A binder at this site had to cover exposed leucine, valine, proline and tryptophan side chains while accommodating the charged residues and backbone groups among them. Burying the former tends to be favorable, but the latter need partners to replace the water they lose. The target was the beta subunit of phenylalanyl-tRNA synthetase from Microbacterium, possibly a single domain of it, and the binder was a nanobody.

Target sequence: MHWRRWRSQARTRIAATGPLQSLTIAELRLSEQPLTIDPHPHRRVRAWVRFGETPARVEAIVARWTPDAVGIRFTIGGASHRCWVWLGAVETI

Starting nanobody: EVQLVESGGGVVQPGGSLRLSCAASGFTFSTYLVYWYRQAAGIERELIASILIKGRKYYVKSVKGRFTISRDNSENTMYLQMNSLRAEDTGLYYCATRKFDFRSIPTDAHWGQGTLVTVSS

Co-folded model of the target and the binder:
Amino acid sequence: MHWRRWRSQARTRIAATGPLQSLTIAELRLSEQPLTIDPHPHRRVRAWVRFGETPARVEAIVARWTPDAVGIRFTIGGASHRCWVWLGAVETI
Amino acid sequence: EVQLVESGGGVVQPGGSLRLSCAASGFTFSTYLVYWYRQAAGIERELIASILIKGRKYYVKSVKGRFTISRDNSENTMYLQMNSLRAEDTGLYYCATRKFDFRSIPTDAHWGQGTLVTVSS
Repeated sequence: MHWRRWRSQARTRIAATGPLQSLTIAELRLSEQPLTIDPHPHRRVRAWVRFGETPARVEAIVARWTPDAVGIRFTIGGASHRCWVWLGAVETI
Repeated sequence: EVQLVESGGGVVQPGGSLRLSCAASGFTFSTYLVYWYRQAAGIERELIASILIKGRKYYVKSVKGRFTISRDNSENTMYLQMNSLRAEDTGLYYCATRKFDFRSIPTDAHWGQGTLVTVSS
């Protein structure tokens, strides 16, 4: 029971260490590859994200994707976050 | 049946080099995304390198400039060249693949069983 609260507190502290990183427009190359948008985002994944240079493992919802990248949404300590990560940074739950 | 077998792990001193191999069978990896992950003790495995669509390469900052991912199409094998190894590179190294699929993402991943790299003096 308390281990889940401890992990939530750790993620909150990591989220305060710097700005959430996201793949850039140049990395996404949206004009050169298809973009798929989920009209009803529901697929849960575990994802590696970075706050500043600090990695964090989060549970997120997939909202959109390209052949090699995933746009995700997640919350930490009640705060909402959105970013793009490489497909290899996510695993299904 | 898709199968991945990692090899090339071992014990090495700091500053040394190792070359990991990931041999694939049951598929041709040119139609798959291919990855290297590492898992240090007490941590979930982390993506460290990949070959993306159209052959673009990605590395996490902690290994960029020291590690090189590559593949040999004639042998259906992917490699990770690891140079300037540090103690924090110690861990179990996995290769993995995913079939690209527009309809259902993320797709199922296929994993090897891992090869151990130990960096110690």

All structures and effects on binding were computed, so they are plausible estimates rather than measurements. Numbering ran sequentially along each chain, without an antibody scheme. Each round edited the template, meaning the best design up to that point.

## Round 1: I53R

Binder I53, in CDR2, rested against target P67 and D68. Changing it to arginine was expected to make little difference, and the template stayed. The arginine only grazed target Q33, with no salt bridge to D68, while binder R56 lost its links to target E27, R29 and D68. The contacts did not explain why these losses were tolerated.

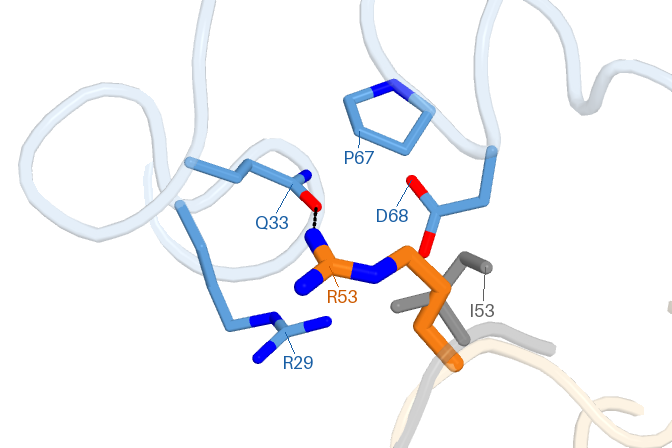
I53R, with the old side chain in gray, the new one in orange, and target R29, Q33, P67 and D68 in blue. Here and below, any dashes link polar atoms that lie close in one sampled model; the text follows the consensus of the predictions, so the two can differ.

## Round 2: R98T/I105Y

In CDR3, R98 hydrogen-bonded to the backbone of target L87 and V90, and binder I105 lay against target V62 and W65. The pair was expected to hurt badly and was dropped. No reliable pose emerged. Lost hydrogen bonds or crowding by tyrosine could have been responsible.

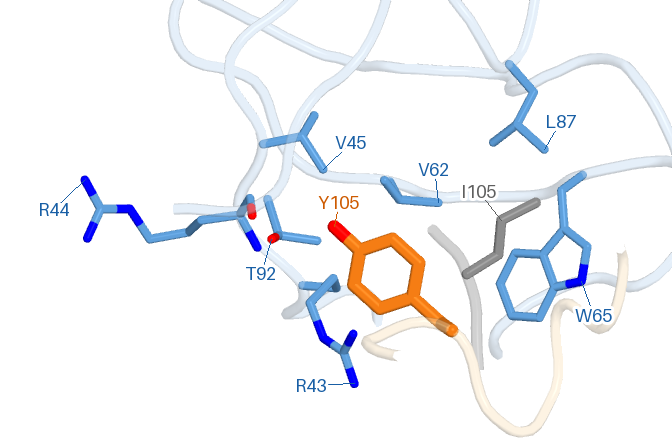
I105Y laid onto the template's pose, near target R43, V62, W65 and L87.

## Round 3: F100D/P106H

CDR3 residues F100 and P106 touched target P67 and L87, respectively. Together the edits were expected to hurt severely, and neither was kept. The model could not place this variant with confidence. Polar side chains may have suited those nonpolar partners poorly.

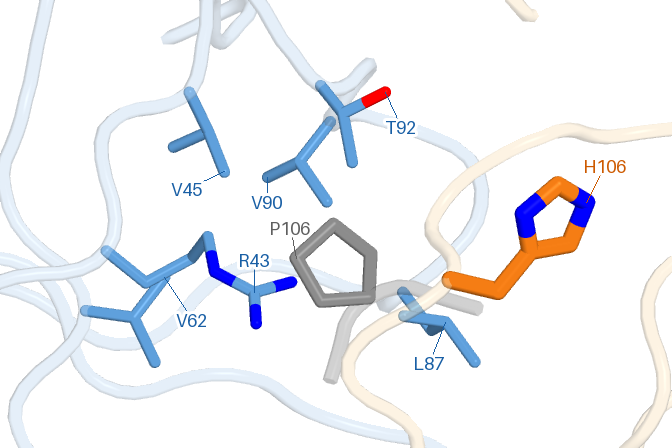
P106H laid onto the template's pose, near target R43, V62, L87 and V90.

## Round 4: L52N/F100V

L52 in CDR2 sat against target D68 and W86, and F100 in CDR3 against target P67. This combination was expected to hurt and was discarded. Its pose was uncertain. Both edits removed nonpolar surface, a plausible cost that could not be assigned to either alone.

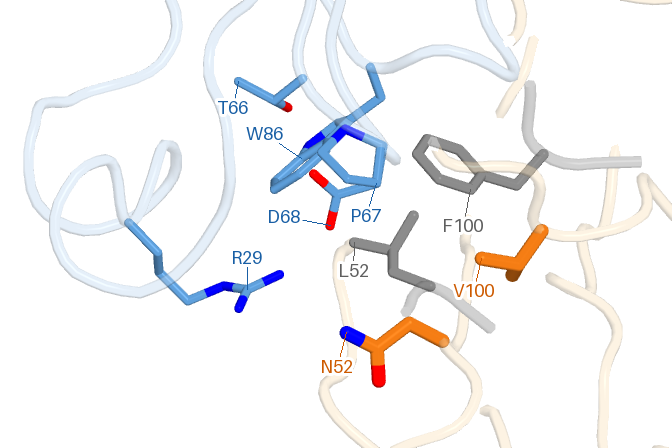
L52N/F100V with target R29, T66, P67, D68 and W86.

## Round 5: D101Y

D101 in CDR3 had no lasting contact with the target. Tyrosine was expected neither to help nor to hurt, leaving the template unchanged. The ring found no steady partner either, probably explaining the indifference, although binder R56 lost its salt bridge to target D68.

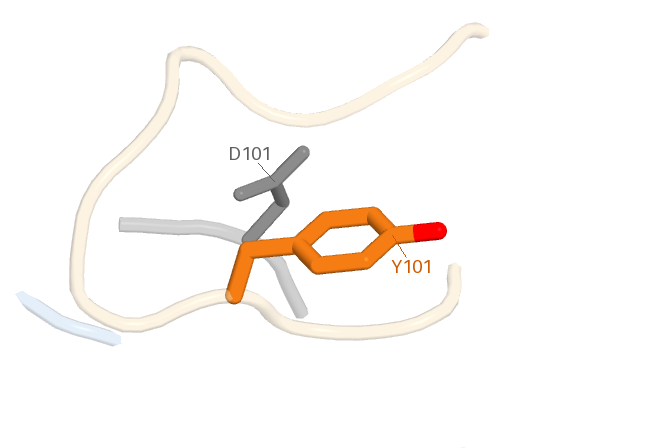
D101Y, with no target residue near enough to draw.

## Round 6: Y58F

Y58 in CDR2 leaned on target W86. Removing its hydroxyl was expected to have little effect, and the edit was not kept. Phenylalanine held the same contact, suggesting that the hydroxyl was dispensable.

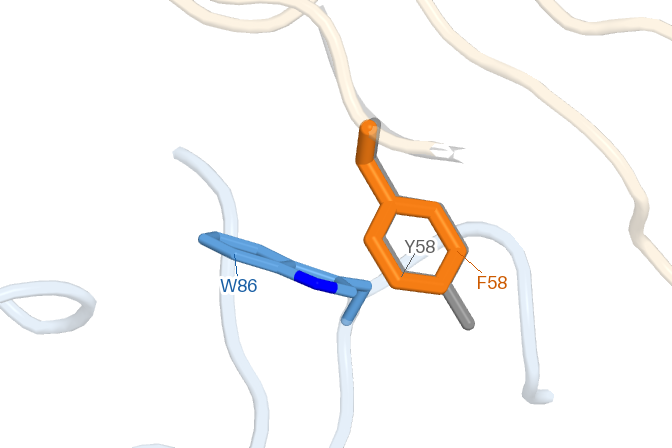
Y58F beside target W86.

## Round 7: F102Y

F102 in CDR3 contacted target prolines P34 and P67. With tyrosine, binding was expected to stay about level, so the template stood. The new ring merely brushed target W65, which suggested that the proline contacts were not essential.

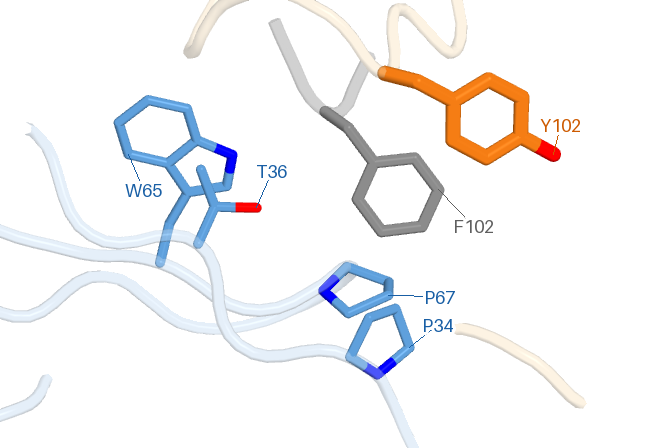
F102Y with target P34, T36, W65 and P67.

## Round 8: Y58T

This edit replaced the CDR2 ring lying against target W86 with a small, branched side chain. No real change was expected, and tyrosine stayed. Threonine still reached the tryptophan, so that contact apparently did not require an aromatic partner.

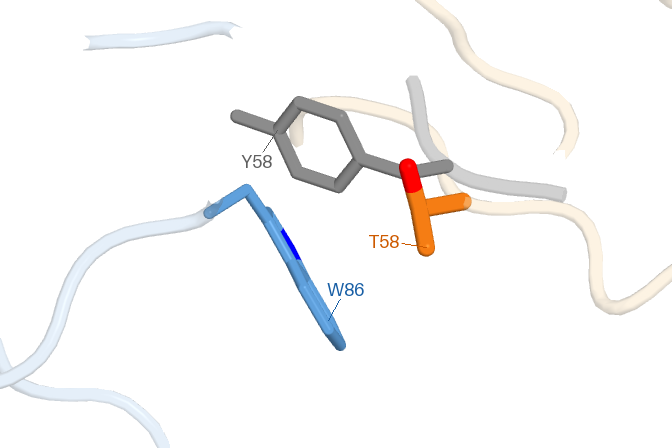
Y58T beside target W86.

## Round 9: K54S/I105G

K54 in CDR2 grazed target E32, while I105 in CDR3 lay against target V62 and W65. The pair was expected to help and became the template.

Binder S54 lightly touched target R29 and D68, as binder G105 did target R43 and W65. The gains lay nearby: binder S104 and P106 formed backbone hydrogen bonds with target R43, and the proline settled against target V62. Binder R56 lost its salt bridge to target D68. Glycine may have let the loop fit closer, and serine may have eased repulsion near target R29, but neither edit was tested alone.

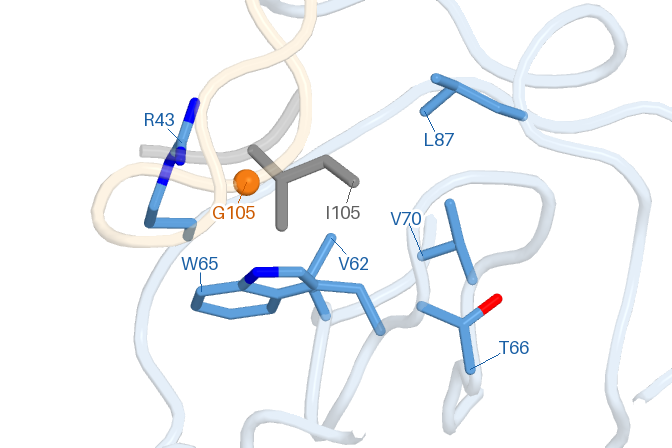
I105G with target R43, V62, W65, V70 and L87.

## Round 10: S54E/R56K

In CDR2, S54 lay at the edge of target R29 and D68. Binder R56 hydrogen-bonded to the backbone of target E27, close to the positive charge of R29. The edits were expected to be roughly neutral and were set aside. Glutamate formed a salt bridge with target R29 but also approached the negative E32, and lysine held no steady contact. Gains and losses may have cancelled.

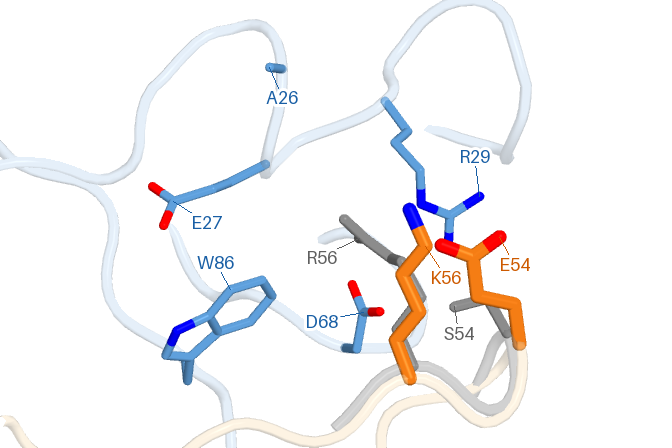
S54E/R56K with target E27, R29, D68 and W86.

## Round 11: Y35A/F100A

Y35 in CDR1 covered target G88, and F100 in CDR3 touched target T66 and P67. Removing both rings was expected to change little, and the template remained. Binder A35 lost contact, but A100 and binder L33 met target L87, and binder S54 hydrogen-bonded to target D68. This rearrangement may have compensated.

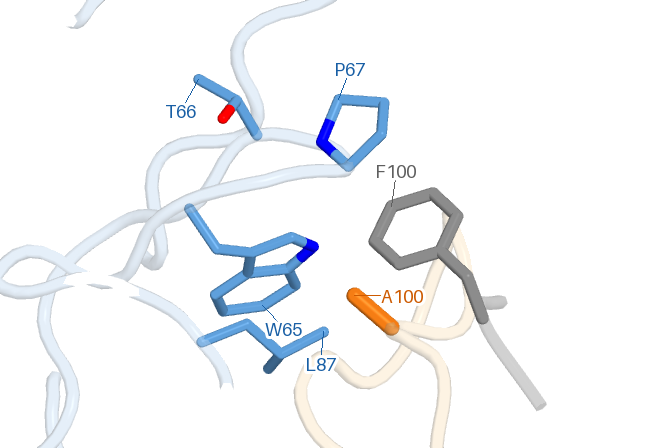
F100A with target W65, T66, P67 and L87.

## Round 12: F102L

Binder F102 touched target P34 and P67 and made a backbone hydrogen bond with W65. Leucine was expected to do about as well and was not adopted. It kept the target P34 contact and W65 bond, and added a backbone bond to target T36. None of these interactions needed a ring, which likely explained the tolerance.

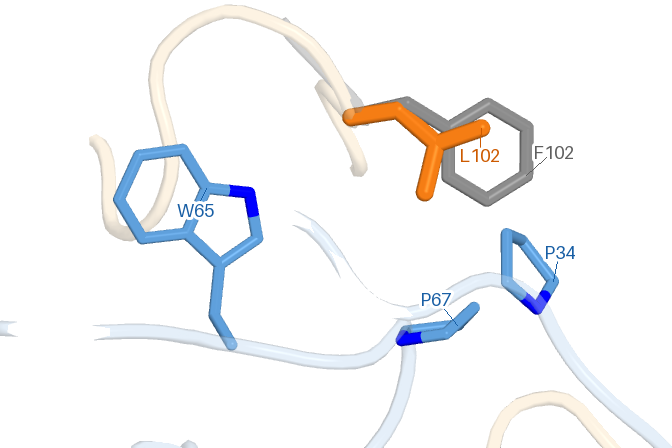
F102L with target P34, W65 and P67.

## Round 13: D108N

D108 in CDR3 hydrogen-bonded to target T92. Its neutral counterpart was expected neither to help nor to hurt, so aspartate stayed. Asparagine preserved the bond, suggesting that the charge was unnecessary.

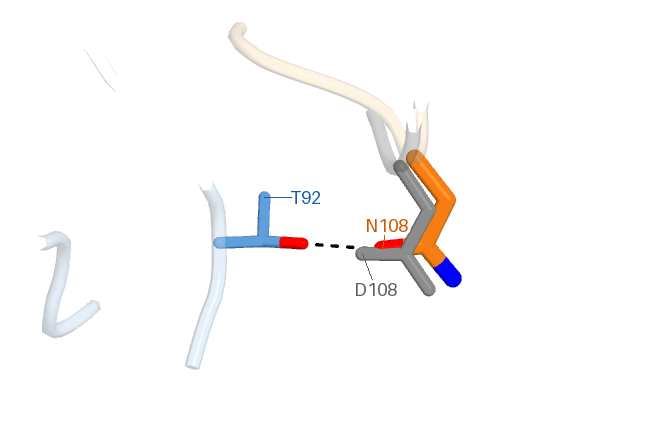
D108N beside target T92.

## Round 14: R98M

Binder R98 lay against target L87 and hydrogen-bonded to the backbone of L87 and V90. Methionine was expected to hurt and was rejected. It touched both residues but could not donate those bonds. Framework E44 also lost its salt bridges to target R46 and R57, as did framework R45 to target E91. New contacts elsewhere apparently could not compensate. This pointed to a role for arginine's hydrogen bonds, consistent with round 2.

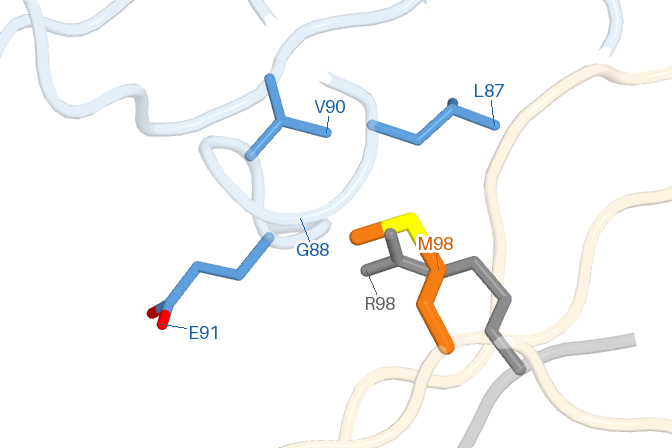
R98M with target L87, G88, V90 and E91.

## Round 15: P106F

Binder P106 nestled among target V62, W65, V70, L87 and V90, with a backbone bond to R43. Phenylalanine was expected to leave binding much the same and was not retained. It kept that bond and touched target R43, V70, L87 and V90, though binder S104 lost its own backbone bond. The patch seemed to accept a larger nonpolar residue without rewarding it.

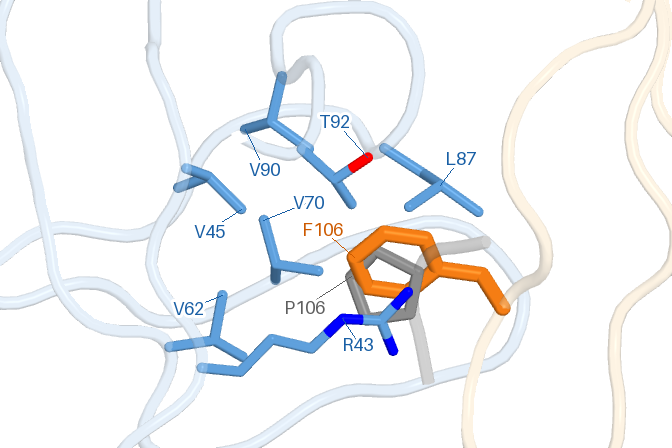
P106F with target R43, V62, V70, L87 and V90.

## Round 16: A109F

A109 in CDR3 made no consistent contact with the target. Phenylalanine was expected to help greatly and entered the template. Its ring lay against target G88 and E91, probably covering surface that alanine could not reach. Binder R56 regained its salt bridge to target D68, while the losses included the bridge from binder R45 to target E91.

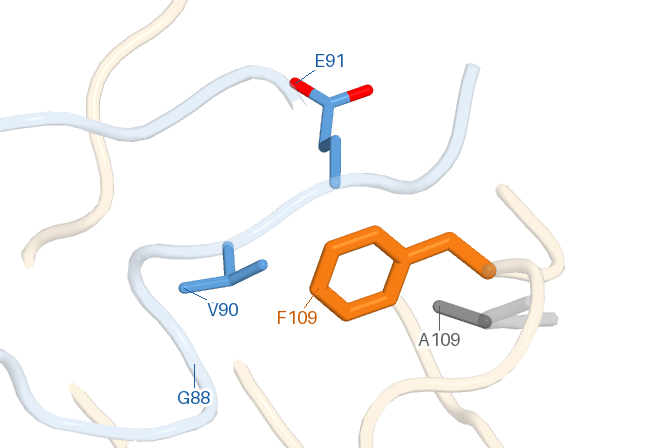
A109F with target G88, V90 and E91.

## Round 17: Y35T/D108E

Binder Y35 rested on target G88, and binder D108 hydrogen-bonded to target T92. Little net effect was expected, and neither edit was carried forward. Both replacements only skimmed those partners, and binder F102 left target P34 and P67. New contacts from binder L33 to target L87 and binder S54 to target D68 may have offset this.

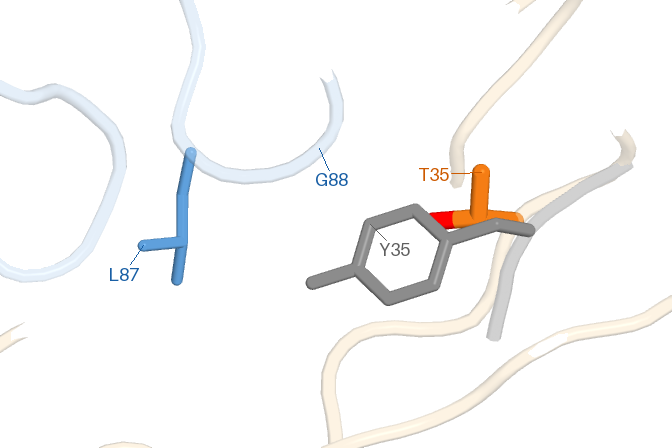
Y35T with target L87 and G88.

## Round 18: I53Y

Binder I53 touched target P67 and made a backbone hydrogen bond with D68. Tyrosine was expected to help and was kept. It preserved both interactions, while binder S54 gained hydrogen bonds to target D68 and binder R56 settled against target R29. The ring may have seated CDR2 better on the proline, a contact that arginine had lost on an earlier template.

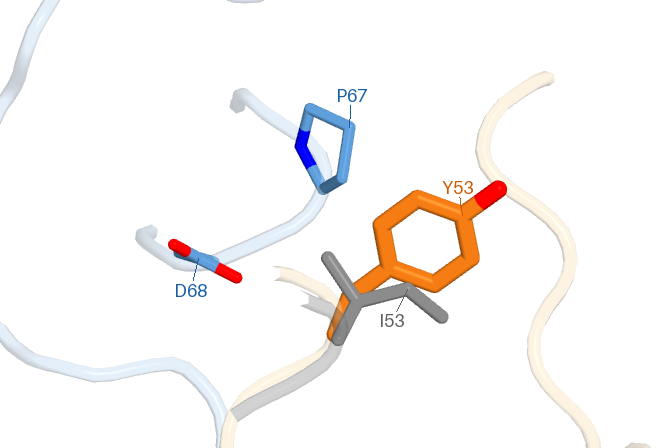
I53Y with target P67 and D68.

## What the predictions favored

The best design carried I53Y/K54S/I105G/A109F, which together were expected to help greatly relative to the start.

Final nanobody: EVQLVESGGGVVQPGGSLRLSCAASGFTFSTYLVYWYRQAAGIERELIASILYSGRKYYVKSVKGRFTISRDNSENTMYLQMNSLRAEDTGLYYCATRKFDFRSGPTDFHWGQGTLVTVSS

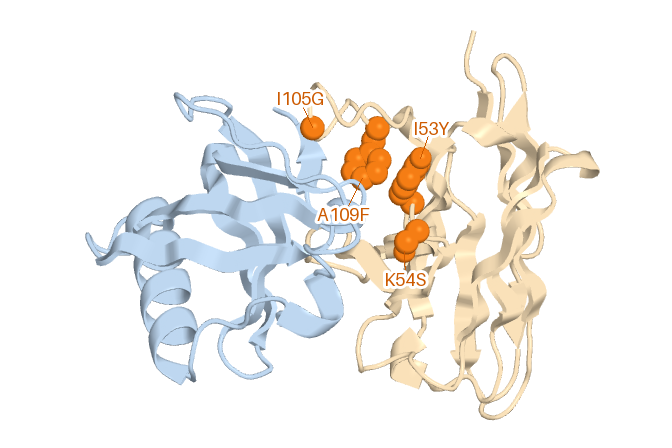
The final complex, with the target in pale blue, the binder in pale orange, and side chains that differ from the start as orange spheres.

Along target L87 to E91, the predictions favored a hydrogen-bonding arginine at binder 98 and an aromatic ring at 109. Near target R43 and V62, they favored glycine at binder 105, tested only alongside serine at 54, with a nonpolar residue at 106. Against target P67 and D68, they favored tyrosine at binder 53 beside that small, hydrogen-bonding serine. Framework Y37, E44 to L47, K61 and W111 also contacted the target but were never edited.

Binder positions 35, 58, 101, 102 and 108 tolerated the replacements tried, and 100 accepted alanine alongside Y35A. The clearest thing to avoid was trading the hydrogen bonds of binder R98 for nonpolar contact alone. The predictions also disfavored R98T/I105Y, F100D/P106H and L52N/F100V, which argued for keeping binder 52, 100 and 106 nonpolar, although that evidence came only from paired edits.